# Fitting a nanobody to ubiquitin-like protein 4A

Our target was the ubiquitin-like domain of ubiquitin-like protein 4A from the Sumatran orangutan, Pongo abelii. The site lay along a helix, a neighboring strand and the loops around them.

The target sequence was: MQLTVKALQGRECSLQVPEDELVSTLKQLVSEKLNVPVRQQRLLFKGKALADGKRLSDYSIGPNSKLNLVVKPLEK

The starting nanobody was: QVQLVESGGALVQPGGSLRLSCAASGFISSNSIMRWYRQAPGKEREWVAYIYYGNNYISYEDSVKGRFTISRDDARNTVYLQMNSLKPEDTAVYYCAKHSIRGGSLSPASWGQGTQVTVSS

Every structure and binding outcome here was a prediction, with no experimental measurement behind it. Residues were numbered sequentially along each chain, rather than by an antibody scheme.

Let me set the scene. All three of the nanobody's binding loops, the CDRs, met the target. In CDR1, Arg35 formed a salt bridge with target Glu21 and a hydrogen bond to Thr25. In CDR2, Tyr52, Asn55 and Tyr57 gathered around target Gln28, while Tyr50 rested on target Ser24. In CDR3, Ile101 lay against the helix, and Gly104 and Leu106 made backbone hydrogen bonds with target Gln16. Framework Trp47 covered target Leu22.

Each new design was made from the best one so far, which I'll call the parent.

## Around the target helix

We began with arginine 35 to glutamine and isoleucine 101 to leucine, a pair the calculation disfavored. In the parent, Arg35 had paired with target Glu21, and Ile101 had fitted against target Gln28 and Leu29. Glutamine removed the charge, and leucine moved the side chain's branch point. Either could have hurt, but the model could not place this design reliably.

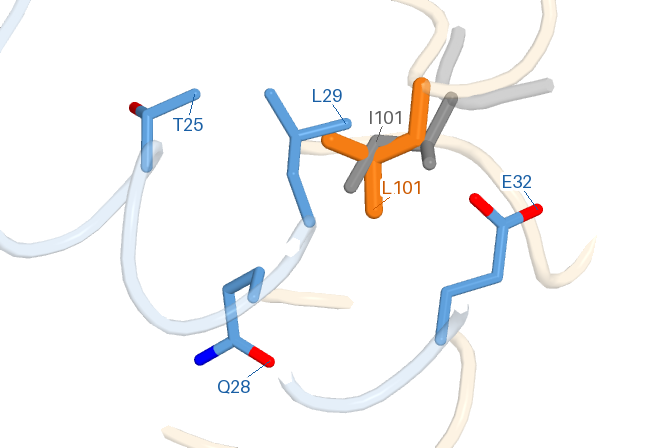
Isoleucine 101 to leucine, overlaid on the parent's pose, with the old side chain gray, the new one orange, and target Thr25, Gln28, Leu29 and Glu32 blue. Throughout, dashed lines are the polar contacts of just the one model drawn; the discussion ignores those that don't recur across predictions.

Glycine 54 to arginine with asparagine 55 to glycine was also less likely to bind, by the model. Binder Gly54 had no stable contact, whereas Asn55 had hydrogen-bonded to target Gln28. Removing that amide and relocating a glycine may have unsettled CDR2, though there was no dependable pose to check.

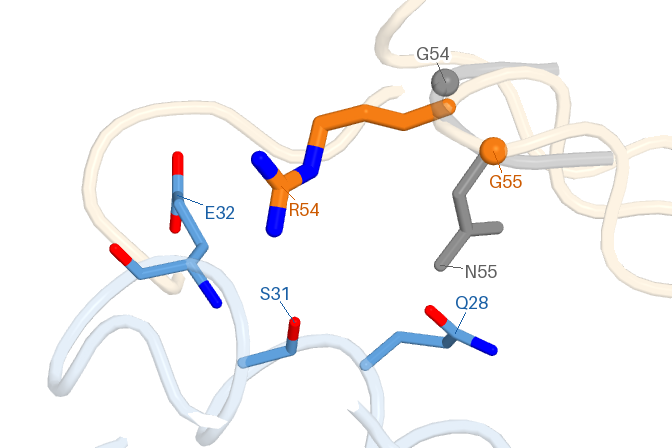
Glycine 54 to arginine and asparagine 55 to glycine, overlaid on the parent's pose beside target Gln28, Ser31 and Glu32.

Next came tyrosine 57 to asparagine and serine 105 to phenylalanine, which the calculation disfavored. Binder Tyr57 had leaned on target Gln28 and Val38, while Ser105 only grazed target Gln16 and Leu29. The new arrangement was uncertain, so lost packing in CDR2 and crowding in CDR3 both remained possible explanations.

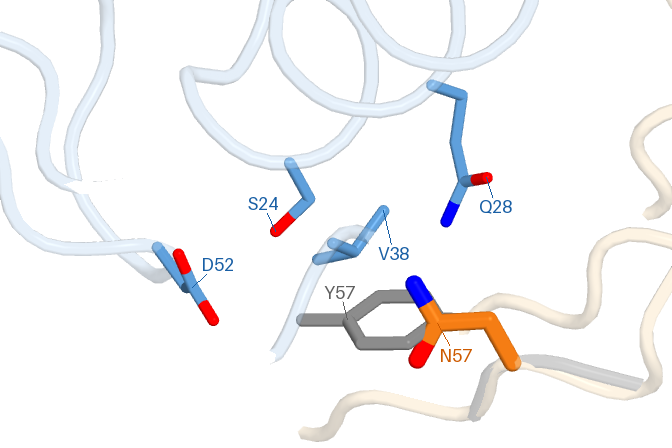
Tyrosine 57 to asparagine, overlaid on the parent's pose near target Ser24, Gln28, Val38 and Asp52.

Serine 32 to isoleucine with asparagine 55 to glutamate left the design about as likely to bind, by the model. Binder position 32 had no lasting contact either way. Glu55 gave up the bond to target Gln28, but hydrogen-bonded to target Ser31 and the Val38 backbone and packed against Pro37 and Val38. That looked like an even trade, and the parent stayed.

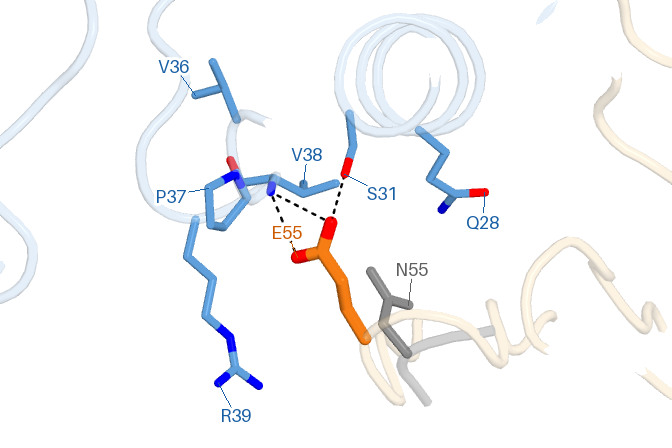
Asparagine 55 to glutamate, with target Gln28, Ser31, Pro37 and Val38.

Arginine 102 to serine, on its own, was neither favored nor disfavored by the calculation. The arginine had only brushed target Glu32, so the opposite charges perhaps contributed little. The serine design's pose was uncertain, however, and it was not kept.

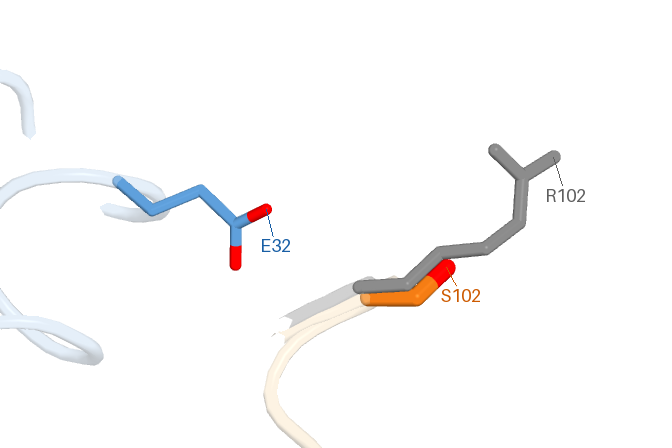
Arginine 102 to serine, beside target Glu32.

## The target loops and the helix's flanks

Serine 59 to leucine made the design far more likely to bind, by the model. The serine had scarcely reached target Ser24; the leucine packed against Asp52 in a target loop. You might not pair leucine with an acid, but even a charged residue offers carbon and backbone surface, and the longer side chain probably filled space there. This design became the parent.

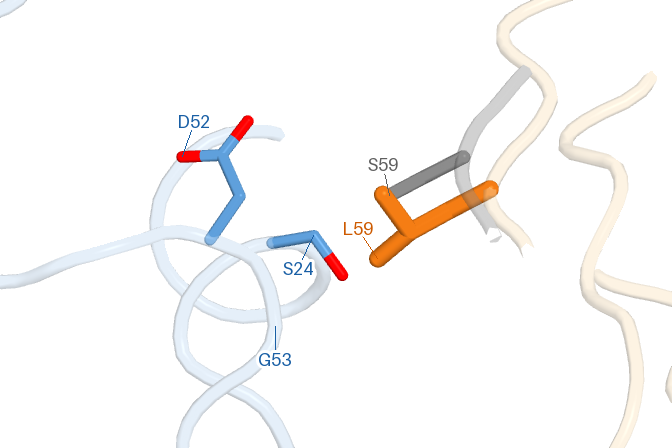
Serine 59 to leucine, with target Ser24, Asp52 and Gly53.

On that background, the calculation disfavored arginine 35 to asparagine with tyrosine 50 to arginine. Asn35 made no stable contact, and Arg50 took over the salt bridge to target Glu21 while keeping the tyrosine's contacts with target Leu22 and Thr25. But the pose shifted, and binder Ile33 came away from Thr25. Supplying the same charge from another position was apparently not equivalent.

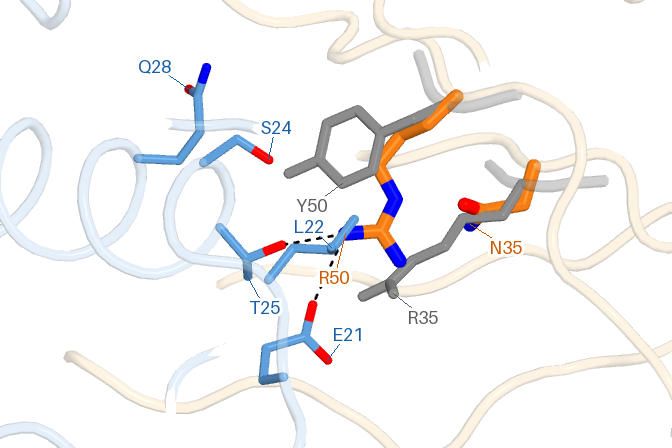
Tyrosine 50 to arginine and arginine 35 to asparagine, near target Glu21, Leu22 and Thr25.

Isoleucine 101 to threonine with glycine 104 to glutamine was far less likely to bind, by the model. The parent had set Ile101 against target Gln28 and Leu29, and Gly104 backbone to backbone with target Gln16. No trustworthy pose emerged afterward. Threonine offered less hydrophobic surface and glutamine added bulk beside the strand, but their effects could not be separated.

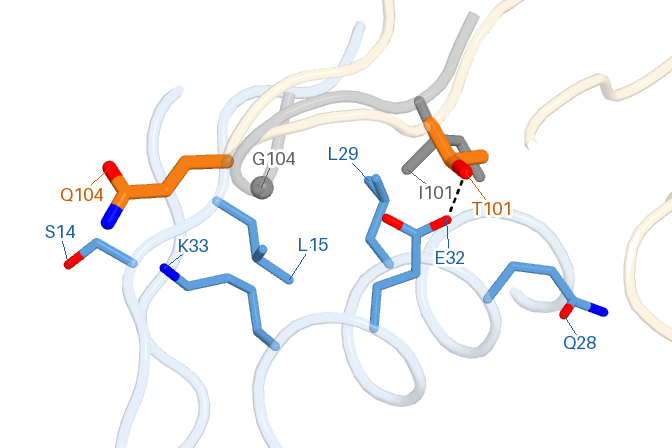
Glycine 104 to glutamine and isoleucine 101 to threonine, with target Leu15, Gln28, Leu29 and Lys33.

Tyrosine 52 to histidine and asparagine 55 to histidine were together disfavored by the calculation. His52 still lay against target Gln28, but His55 lost the asparagine's hydrogen bond and merely skimmed target Gln28 and Ser31. Binder Ile33 also lost its packing on target Thr25. Histidine can both pack and hydrogen-bond, yet this pair seemed to fit less well.

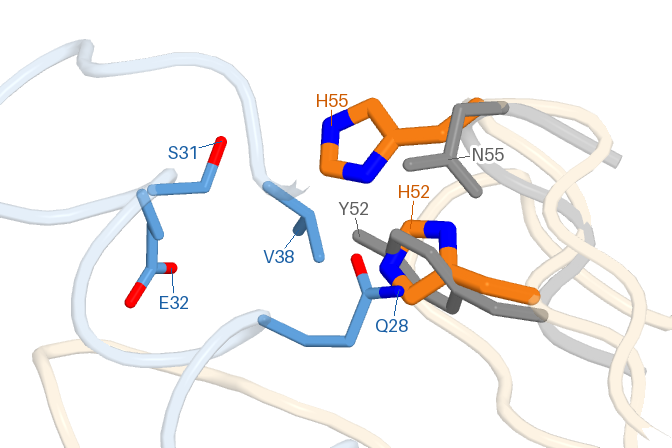
Tyrosine 52 to histidine and asparagine 55 to histidine, around target Gln28, Ser31, Glu32 and Val38.

## CDR3 at the strand edge

The calculation disfavored glycine 104 to tyrosine. The backbone bond to target Gln16 survived, and the tyrosine added packing and a hydrogen bond with target Lys33, so the contacts did not explain the result. Glycine tolerates backbone angles that other residues find costly, and this loop may have needed that freedom.

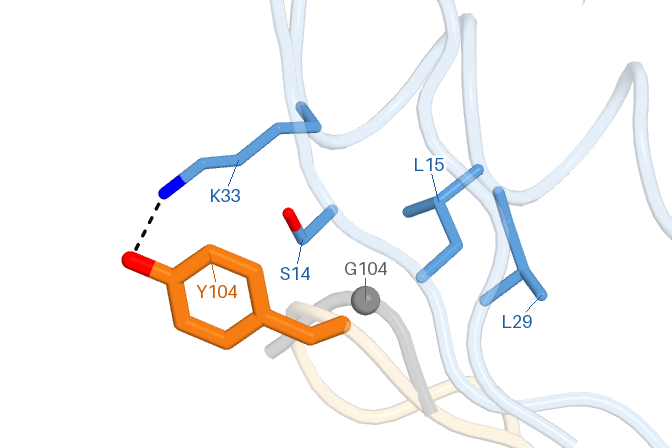
Glycine 104 to tyrosine, beside target Ser14, Leu15, Leu29 and Lys33.

With glycine 104 to lysine, binding was again less likely, by the model. Lys104 kept the backbone bond to target Gln16 and lay along Ser14 and Leu15. But consider its neighbor: binder Leu106 lost its own backbone bond to Gln16 and its packing against target Pro18. The new contacts seemed to come at the loop's expense.

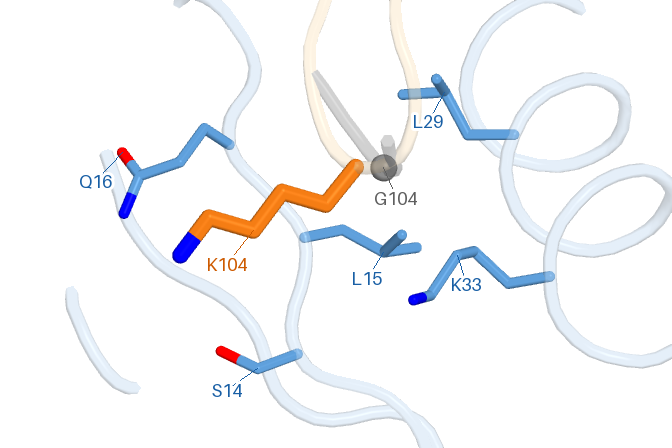
Glycine 104 to lysine, with target Ser14, Leu15 and Gln16.

Glycine 104 to phenylalanine was likewise disfavored by the calculation. The ring settled against target Leu15 and Lys33 with the backbone bond intact, while binder Leu106 lost its hold on target Gln16, Pro18 and Glu21. Since aromatic and charged replacements all fared worse, I'd infer that glycine's small size or flexibility suited this position.

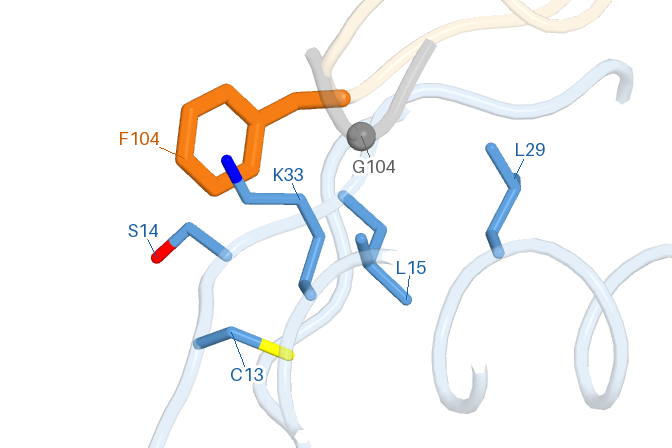
Glycine 104 to phenylalanine, near target Leu15, Leu29 and Lys33.

## CDR2 and CDR3 across the helix

Tyrosine 52 to arginine gave a design less likely to bind, by the model. Arg52 retained the packing on target Gln28 and added a hydrogen bond to it, plus a salt bridge with target Glu32. Meanwhile, binder Ile33 slipped off target Thr25. Exposed polar interactions compete with water, and these may not have repaid the loss of the aromatic ring.

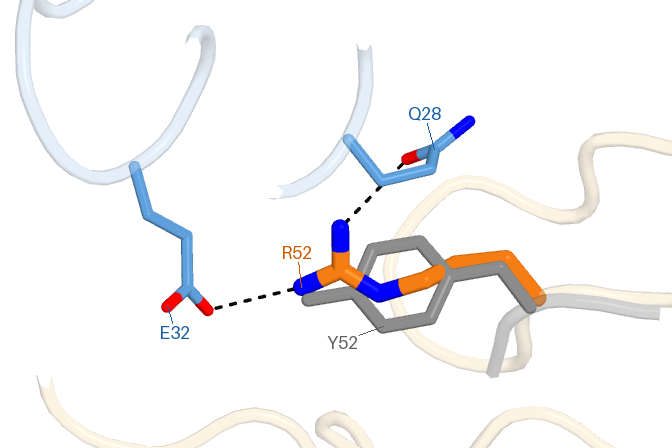
Tyrosine 52 to arginine, with target Gln28 and Glu32.

Glycine 54 to arginine with leucine 106 to valine was favored by the calculation. Binder position 54 had no persistent contact before or after. Val106 kept the backbone bond to target Gln16 and the packing on Pro18, but exchanged Glu21 and Thr25 for the hydrophobic Leu29. Valine's preference for an extended backbone may have suited the strand edge, though neither substitution was tested alone. Both passed into the new parent.

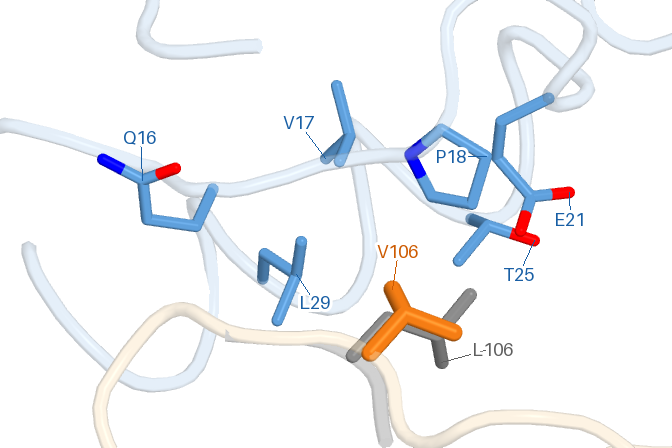
Leucine 106 to valine, among target Gln16, Pro18, Glu21, Thr25 and Leu29.

Glycine 103 to histidine left the modelled likelihood of binding essentially unchanged. The glycine had lightly touched target Glu32 and Lys33, and the histidine hydrogen-bonded to Glu32 through its backbone. Its ring found no evident role, and the parent kept Gly103.

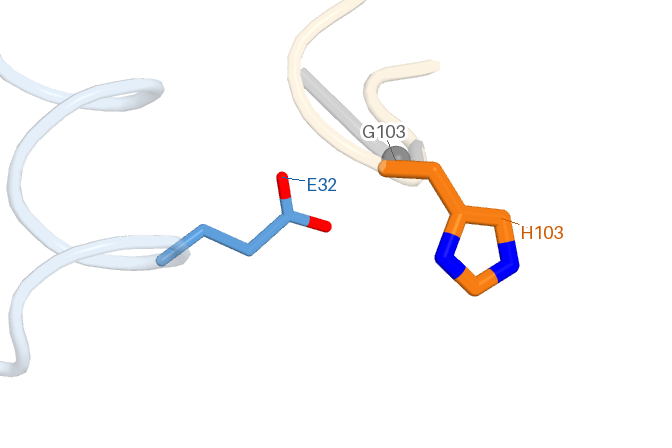
Glycine 103 to histidine, beside target Glu32.

The calculation strongly disfavored tyrosine 52 to aspartate. The aspartate still touched target Gln28. Elsewhere, binder Tyr57 left target Ser24, while Gly103 gained a backbone bond to target Glu32 and Val106 reached target Thr25. Those mixed changes hardly explained so large a drop; a negative charge near Glu32 may have contributed. With histidine and arginine, the pattern suggested a preference for a large, neutral ring.

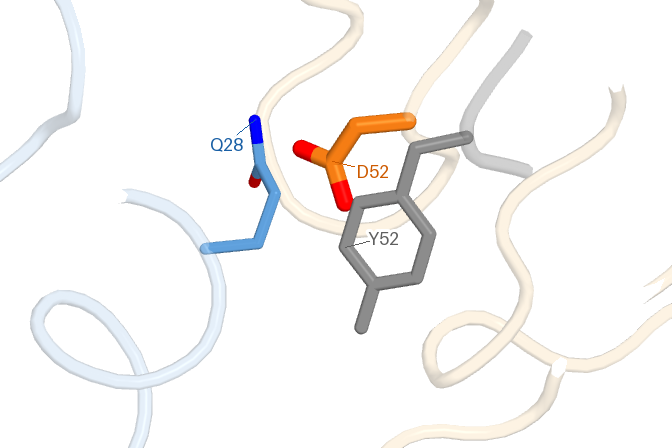
Tyrosine 52 to aspartate, next to target Gln28.

## Around target Glu21 and Asp52

Tyrosine 53 to serine with histidine 99 to arginine was more likely to bind, by the model. Neither old residue had a stable contact, nor did Ser53, but Arg99 lay against target Pro18 and joined binder Arg35 in salt-bridging to Glu21. Binder Trp47 gained a hydrogen bond to the backbone of target Gly53, Gly103 bonded to target Glu32, and Val106 packed against target Thr25, although Arg35 lost its bond to Thr25.

Arginine's reach and positive charge plausibly suited this acidic loop, though the serine could also have helped. The design became the parent with both substitutions.

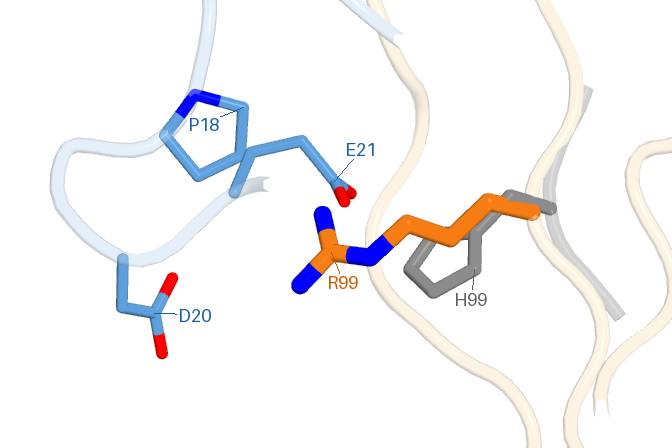
Histidine 99 to arginine, with target Pro18, Asp20 and Glu21.

Arginine 35 to glutamine with arginine 54 to glycine was heavily disfavored by the calculation. Gln35 lost the salt bridge to target Glu21 and only grazed Leu22, while binder position 54 still had no steady partner. Binder Trp47 and Tyr50 lost hydrogen bonds to the target backbone, and Tyr57 left target Ser24. Arg99 apparently could not cover for Arg35, although the glycine may have shared the blame.

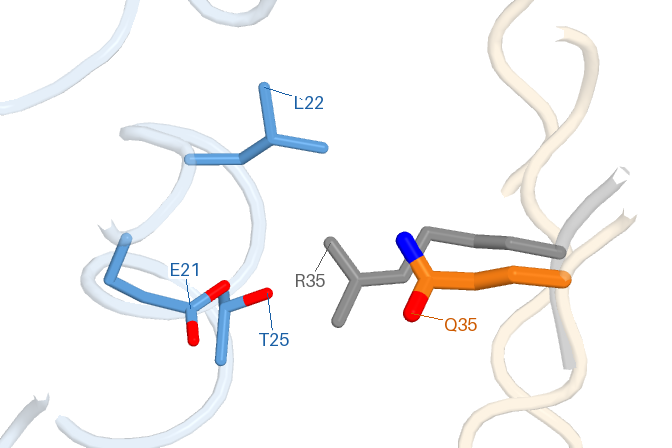
Arginine 35 to glutamine, near target Glu21, Leu22 and Thr25.

Leucine 59 to serine with arginine 99 to asparagine made binding far less likely, by the model. The leucine's packing on target Asp52 dwindled to a light touch, and Asn99 held neither target Pro18 nor Glu21. Binder Tyr52 and Arg54 engaged target Glu32 as Gly103 and Gly104 released it; Arg35 regained its bond to target Thr25, and Trp47 lost its bond to target Gly53. The earlier single substitution implicated position 59, but Arg99's share remained unresolved.

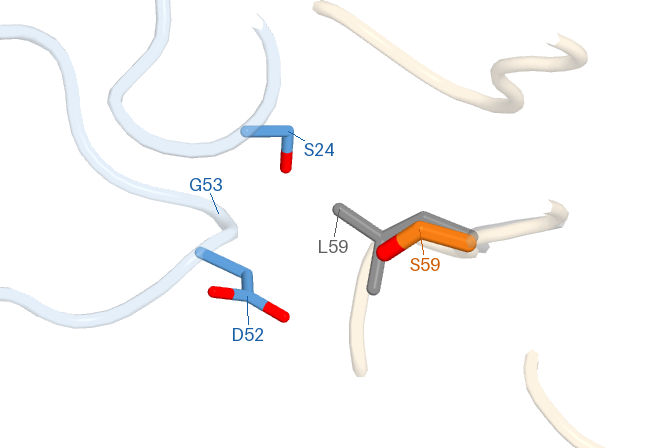
Leucine 59 to serine, beside target Ser24, Asp52 and Gly53.

## The interface as a whole

The best design carried tyrosine 53 to serine, glycine 54 to arginine, serine 59 to leucine, histidine 99 to arginine and leucine 106 to valine. By the model, it was far more likely to bind than the starting nanobody, with moderate confidence in its interface.

Its sequence was: QVQLVESGGALVQPGGSLRLSCAASGFISSNSIMRWYRQAPGKEREWVAYIYSRNNYILYEDSVKGRFTISRDDARNTVYLQMNSLKPEDTAVYYCAKRSIRGGSVSPASWGQGTQVTVSS

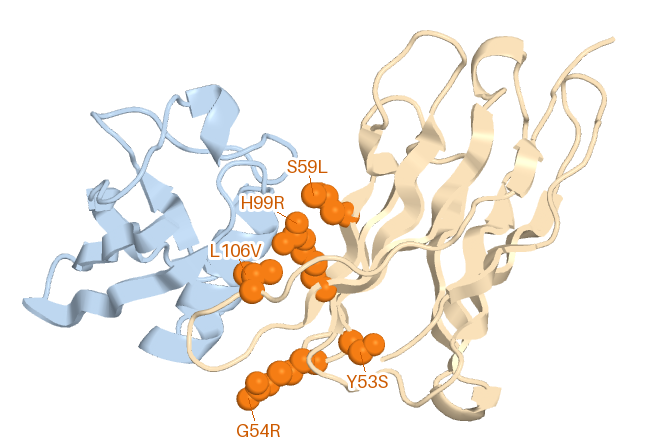
The whole final complex, with the target pale blue, the binder pale orange, and side chains that differ from the start as orange spheres.

So what did this target want from a binder? At its loops, the predictions favored leucine at binder position 59 against target Asp52, the clearest single gain. They also favored designs with long, positive side chains at binder positions 35 and 99 facing target Glu21, although those positions were only changed alongside others.

Along the helix and its adjoining loop, the favored designs kept aromatic Trp47, Tyr50, Tyr52 and Tyr57, hydrophobic Ile33 and Ile101, and a polar residue at 55. At the strand edge, they paired backbone with target Gln16 through a glycine at 104 and a compact hydrophobic residue at 106.

The predictions argued against bulky side chains at binder position 104, either charge in place of Tyr52, and moving the arginine from 35 to 50. Several disfavored designs gained attractive contacts, so when you see a new one, check what the rest of the interface gave up for it.